# Reading the interface between a minibinder and an RloB domain

Our target, from an RloB domain-containing protein of Eubacteriales: MAYQNIWVFFDKDDFKDFDEAIRLGKEKGYKIAWSNQSFEYWLYLHFNYADTALHRDDWCEKLNEIFKQYNLGNGTYHKNCEEIFNLVNQYDGVNTAIKNAKRRMDGFREGKDVPSEYDPGTTVYRLVKELIGYLEE

Our starting design, a minibinder of 71 residues: MSKKQKEGLKFLYKELHKFSNEPKDVKTIEKIFKDKNKFVIVIIEKDKKGNVLITVQLGNEKPKKLFVPKQ

Backbone model:
Amino acid sequence: MAYQNIWVFFDKDDFKDFDEAIRLGKEKGYKIAWSNQSFEYWLYLHFNYADTALHRDDWCEKLNEIFKQYNLGNGTYHKNCEEIFNLVNQYDGVNTAIKNAKRRMDGFREGKDVPSEYDPGTTVYRLVKELIGYLEE
Amino acid sequence: MSKKQKEGLKFLYKELHKFSNEPKDVKTIEKIFKDKNKFVIVIIEKDKKGNVLITVQLGNEKPKKLFVPKQ
Repeated sequence: MAYQNIWVFFDKDDFKDFDEAIRLGKEKGYKIAWSNQSFEYWLYLHFNYADTALHRDDWCEKLNEIFKQYNLGNGTYHKNCEEIFNLVNQYDGVNTAIKNAKRRMDGFREGKDVPSEYDPGTTVYRLVKELIGYLEE
Repeated sequence: MSKKQKEGLKFLYKELHKFSNEPKDVKTIEKIFKDKNKFVIVIIEKDKKGNVLITVQLGNEKPKKLFVPKQ
């Protein structure tokens, strides 16, 4: 049964049916990697912890300041960057992001809390951890 | 982090980041779950020899695959 190893990814952004999409994906047997407000929150967690709700543009701005501070991407965060993993993982950022995301999501109650209202929040770390585990052996 | 883990994550982040930055409107996003093959689908498979195949499908694009052999 292929549904055990299938993930569906999307972020909240302006997606008004975000919660319905998550529900439908789970109903079809998929695992859901979501990020509220955006994928940039997941990227931000590679450097710092945050639990303050911000718009996507604010997360992009915070990433740009980090890239400037650490001279990543020539001092600028670009949304269409193919090298994004290398940029956010220069200081073992993936393990930091997993720790930060788990810290934030420890308060999230599956089936009771509403993903669109859990801002910020991300389950992308669960997909990332699964891939790391598959590649350990 | 092993070299293989970095290779797999580099592939995954590239595709998720690309999807997150594509222009989206409400109608486009709403179609993702009303039509088959509109999801960003990630499939991770391990064979009996320990090789890992990572498949990413972005909407209606052809699936992209990364094969990570066990040494």

Let's walk around the site. The binder's first helix lies along a largely hydrophobic surface that includes the target's F39, W42, F85, L131 and L135. Its first strand pairs, backbone to backbone, with the target strand carrying W7 and F9. Its second helix sits by the target's F15, A21 and L24.

The structures here are computed rather than measured, and so is every verdict on whether a swap strengthens binding, weakens it or leaves it alone. Each variant is built on the best design so far, which we'll call the template, and is compared with it.

## The first helix and the strands beside it

We begin with K4R in the binder's first helix and V40A in its first strand, a variant predicted to bind more tightly. Lysine only grazes the target's L135, whereas arginine rests against it and hydrogen bonds to the backbone of L135 and E136, a job that suits its branched, donor-rich tip. Alanine keeps the backbone pairing with the target's F9 and now packs against that residue too. We can't divide the credit, and both swaps enter the template.

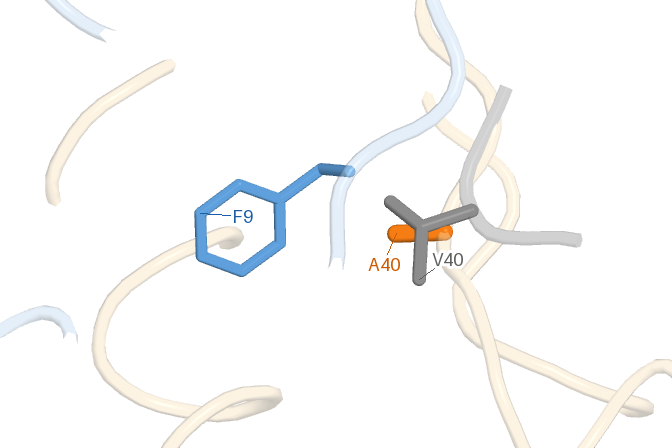
V40A beside the target's F9, with the old side chain in gray, the new one in orange and the target in blue. The close-ups each come from a single predicted structure, whose polar contacts are dashed; the text goes by what most predictions agree on, which may be fewer bonds.

Q5E and K10E, both in the first helix, are expected to hurt. The binder's Q5 hydrogen bonds to the backbone of the target's I132, and its K10 forms a salt bridge with the target's E83. The glutamates lose both interactions. Although E10 finds a hydrogen bond to the target's N86, E5 sits near the target's E136, where like charges probably repel.

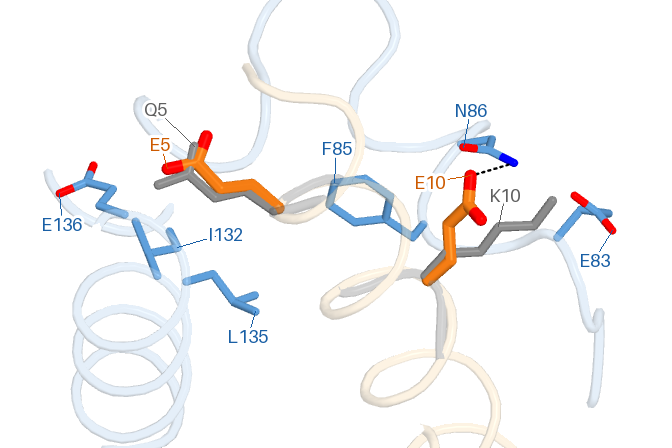
Q5E and K10E among the target's E83, F85, N86, I132 and E136.

With G8W and K10R in the same helix, predicted binding is much weaker. Glycine hardly reaches the target, while tryptophan presses against its L131, Y134 and L135. Meanwhile the binder's R4 loses its hydrogen bonds to the target backbone, so the bulky ring may be displacing the helix. Arginine at position 10 also loses the salt bridge to the target's E83, despite keeping the charge.

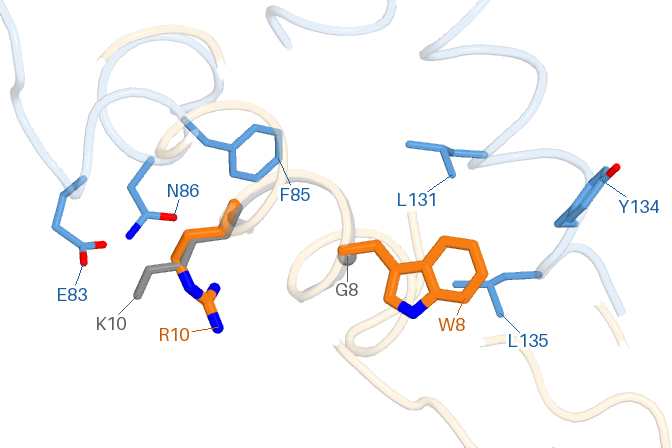
G8W and K10R with the target's E83, F85, L131, Y134 and L135.

Now take L16F in the first helix with K46R in the first strand, which are predicted to weaken binding. Phenylalanine keeps leucine's contacts with the target's F9 and F39 and adds L127. Arginine stays against the target's Y134 but gives up lysine's hydrogen bond to its backbone. The binder's H17 and N21 also let go of the target's K79 backbone, so lost polar contacts may outweigh the extra packing.

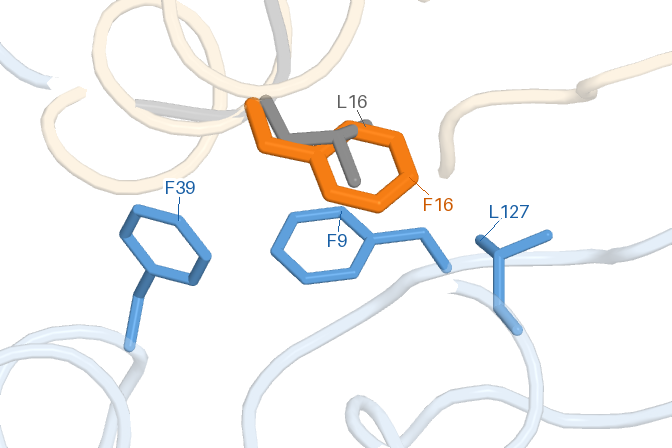
L16F next to the target's F9, F39 and L127.

The first-helix pair K10W and S20F is expected to hurt a great deal. The binder's small S20 uses its hydroxyl to hydrogen bond with the target's D11 and R56. Phenylalanine touches more surface but cannot make those side-chain bonds, and the binder's N21 loses its own bond to R56. Tryptophan trades the salt bridge with the target's E83 for hydrogen bonding and packing. A greasy ring among charged groups is a plausible culprit, though neither swap is tested alone.

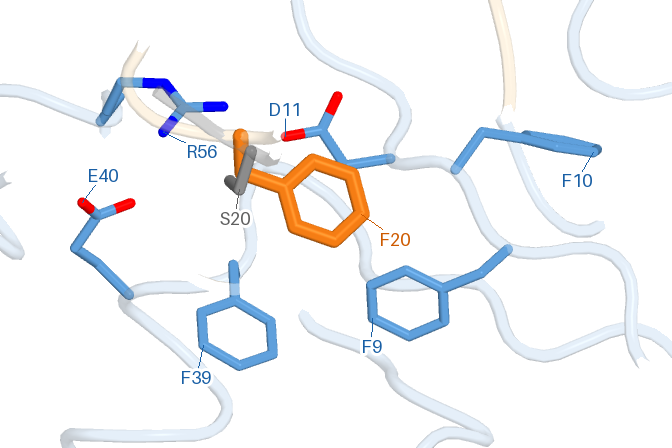
S20F surrounded by the target's F9, F10, D11, F39 and R56.

K14R in the first helix and K70H in the binder's tail leave predicted binding about the same. Arginine lies against the target's E82 as lysine does, and position 70 only skims the target's E137 either way. The template keeps its lysines.

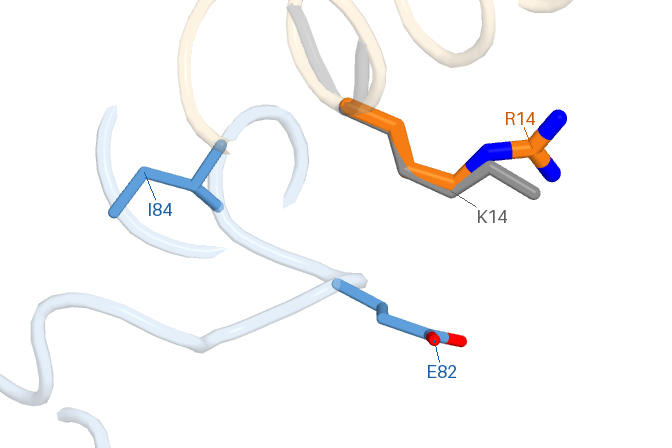
K14R near the target's E82 and I84.

A variant with V52A in the second strand and Q71A at the chain's end is predicted to bind more weakly. Valine fits against the target's Y134 and L135, while alanine scarcely reaches L135, and the binder's R4 loses its bond to the target's E136 backbone. Since Q71 has only a glancing contact to give up, the missing hydrophobic bulk at position 52 is the likelier cause.

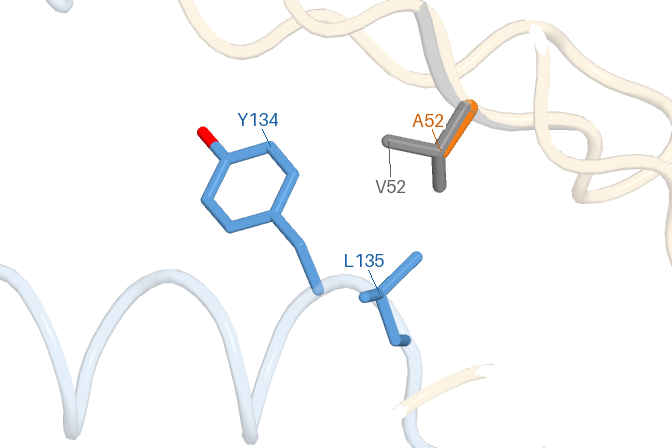
V52A facing the target's Y134 and L135.

## The buried face of the first helix

H17D, on its own, is predicted to weaken binding. Histidine nestles among the target's F39, Y77, K79 and I84, hydrogen bonding to Y77 and the K79 backbone. Aspartate holds on to F39 and the bond to Y77, loses the rest, and brings a negative charge close to the target's E40. This pocket seems to prefer a ring that can both pack and hydrogen bond.

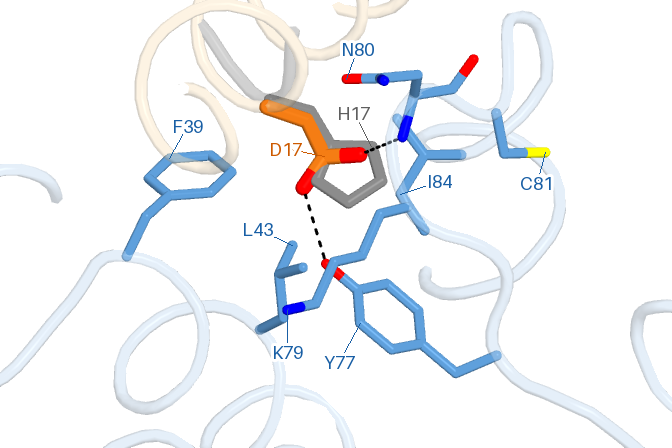
H17D amid the target's F39, Y77, K79, C81 and I84.

Enlarging two aromatics, with Y13W and F19W, is expected to hurt. Tyrosine hydrogen bonds to the target's W42 and H46. Tryptophan retains the H46 bond alone and shifts its packing from the target's L43 and V88 toward I84, V94 and V128. Position 19 meets the target's F9 with either ring, but the binder's S20 loses touch with F9. Crowding at either position could be responsible.

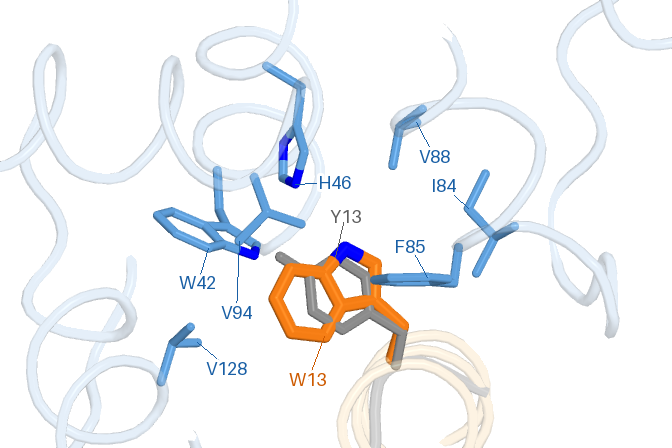
Y13W with the target's W42, H46, I84, F85, V88, V94 and V128.

Combine L9I with Y13Q, and predicted binding is essentially unchanged. Glutamine keeps a hydrogen bond to the target's W42 but loses the H46 bond and all of the ring's packing. Isoleucine preserves leucine's hydrophobic contacts and adds the target's V128. That might compensate, but the contacts don't fully explain the tolerance. Neither swap is kept.

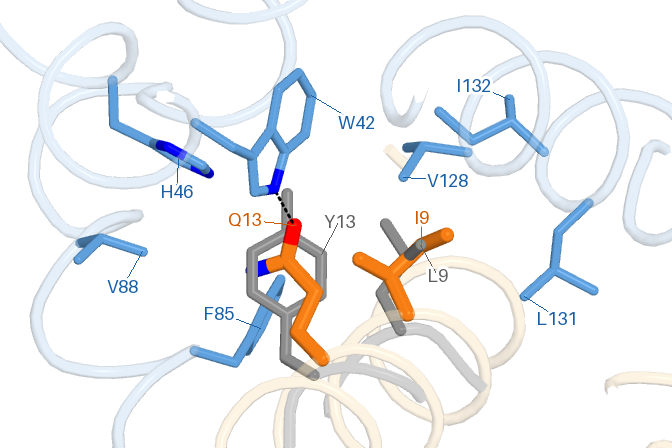
L9I and Y13Q against the target's W42, H46, F85, V128, L131 and I132.

L12V alone is expected to make little difference. The shorter side chain loses the target's L127 and holds L131, while the binder's L9 picks up the target's V128. There seems to be some latitude in size here, and the template retains leucine.

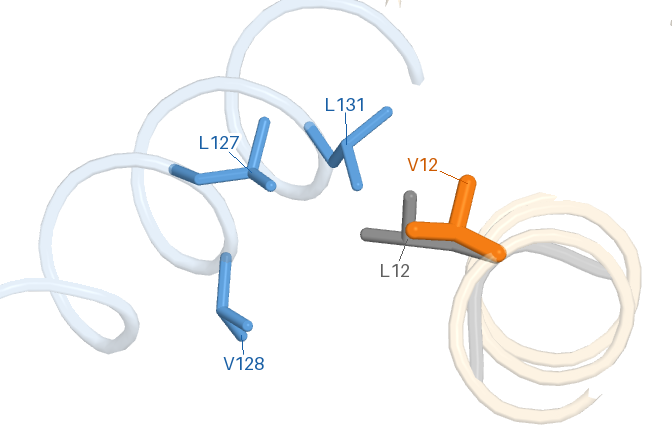
L12V alongside the target's L127, V128 and L131.

## The strand edge and the two helices

F39I, in the loop leading into the binder's first strand, is predicted to strengthen binding. Both side chains lie against the target's V8 and F10, so the contacts offer no explanation. Perhaps the smaller, branched residue fits this loop more comfortably. As the only swap it takes the credit, and it joins the template.

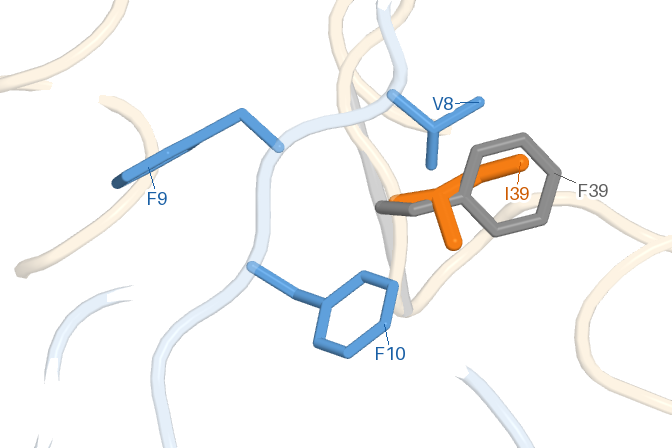
The binder's F39I swap beside the target's V8, F9 and F10.

In the second helix, I29A and I32M give a variant predicted to bind much more tightly. Alanine keeps the backbone hydrogen bond to the target's D17 and still touches E20 and A21, but no longer presses on D17 or L24. Methionine stays with the target's F15 and exchanges A21 for F10, which the binder's I39 releases. Less bulk beside acidic residues may help, as may a flexible side chain settling against aromatic rings. The effects can't be separated, and both swaps go forward.

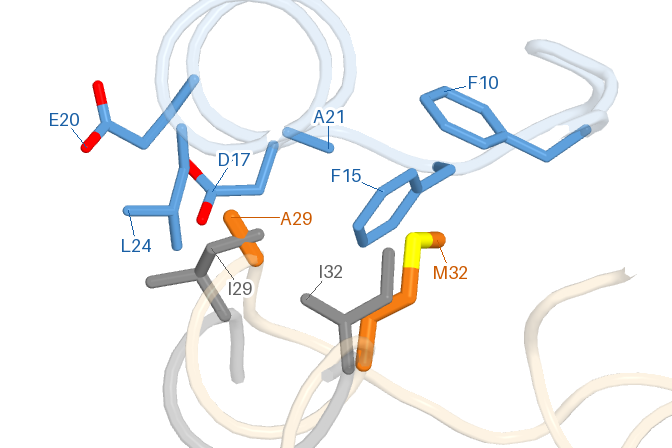
I29A and I32M with the target's F10, F15, D17, E20, A21 and L24.

With I43W in the first strand, predicted binding holds about level. The large ring finds the same partner as isoleucine, the target's I6, while the binder's I39 slips away from the target's V8. The added bulk appears to buy nothing, and isoleucine stays.

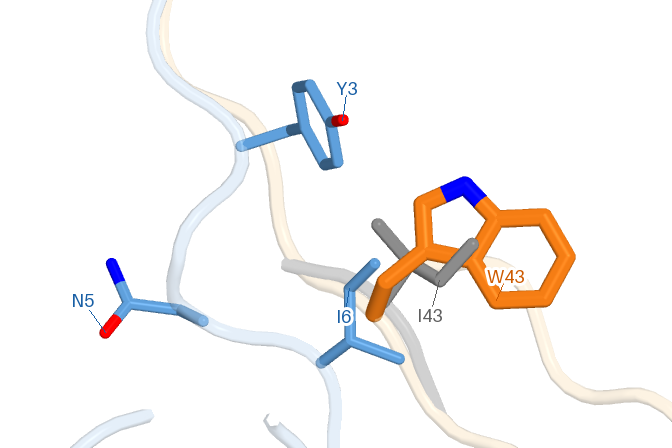
I43W near the target's Y3, N5 and I6.

Y13F in the first helix, with T28N just before the second, is expected neither to help nor to hurt. Phenylalanine keeps most of the ring's packing but lacks the hydroxyl that bonds to the target's W42 and H46, which suggests those bonds are dispensable. Position 28 merely brushes the target's F15 and D17 in both forms. We leave the template as it is.

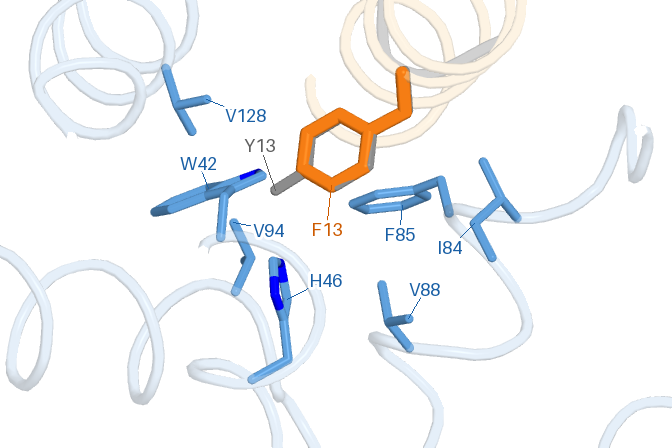
Y13F among the target's W42, H46, F85, V88 and V128.

M32W in the second helix makes predicted binding weaker. Tryptophan meets the target's F10 and F15 just as methionine does, so the contacts alone don't tell us why. A large, rigid ring may adapt to that space less well than a slender chain. Methionine stays.

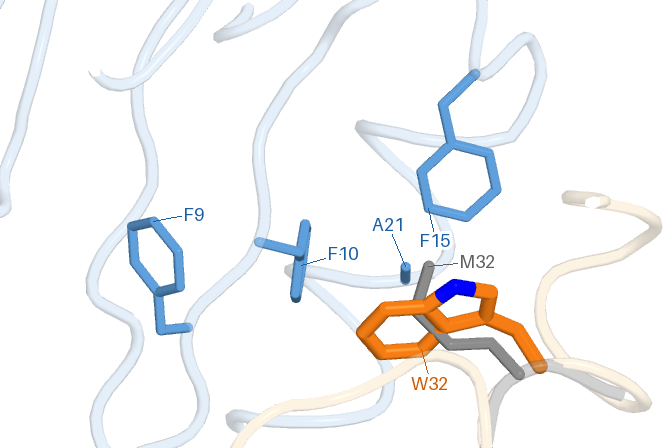
M32W beside the target's F10 and F15.

## The interface as a whole

The best design carries K4R, I29A, M32 from the I32M swap, F39I and V40A. It is predicted to bind much more tightly than the start, and its interface is modelled with confidence.

Here is its sequence: MSKRQKEGLKFLYKELHKFSNEPKDVKTAEKMFKDKNKIAIVIIEKDKKGNVLITVQLGNEKPKKLFVPKQ

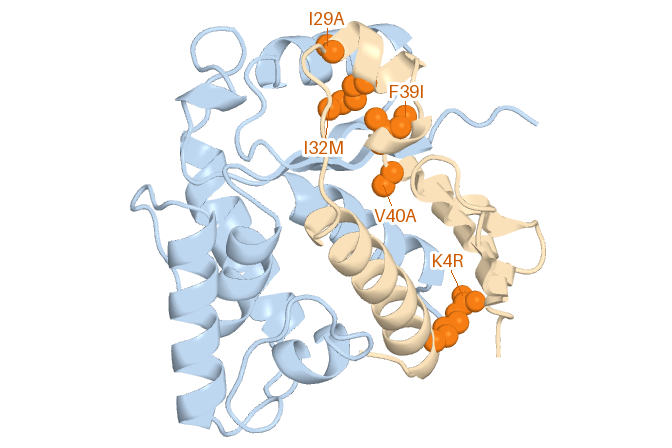
The final complex, with the target in pale blue, the binder in pale orange and side chains that differ from the start as orange spheres.

So what does this target want? The predictions favor a binder helix with medium-sized hydrophobic residues at positions 9, 12 and 16, beside a strand that pairs with the target through positions 40 and 42. Valine at binder position 52 covers the target's Y134 and L135. Binder position 13 looks more forgiving than its contacts suggest, since variants with phenylalanine or glutamine hold level, each with a second swap.

Around that core, the predictions favor well-placed polar groups on the binder, most clearly histidine at 17. Paired swaps also point to arginine at 4 and glutamine at 5 for bonding to the target backbone, lysine at 10 opposite the target's E83, and serine at 20 by the target's D11 and R56. Toward the target's F9, F10 and F15, modest size is preferred: isoleucine at binder position 39, methionine at 32 together with alanine at 29, and alanine at 40, which arrives alongside R4.

They disfavor an acid at binder position 17 and tryptophan at 32. With less certainty about the individual swaps, they also disfavor acids at 5 and 10 and added aromatic bulk along the first helix, where extra packing repeatedly comes with lost hydrogen bonds and weaker predicted binding.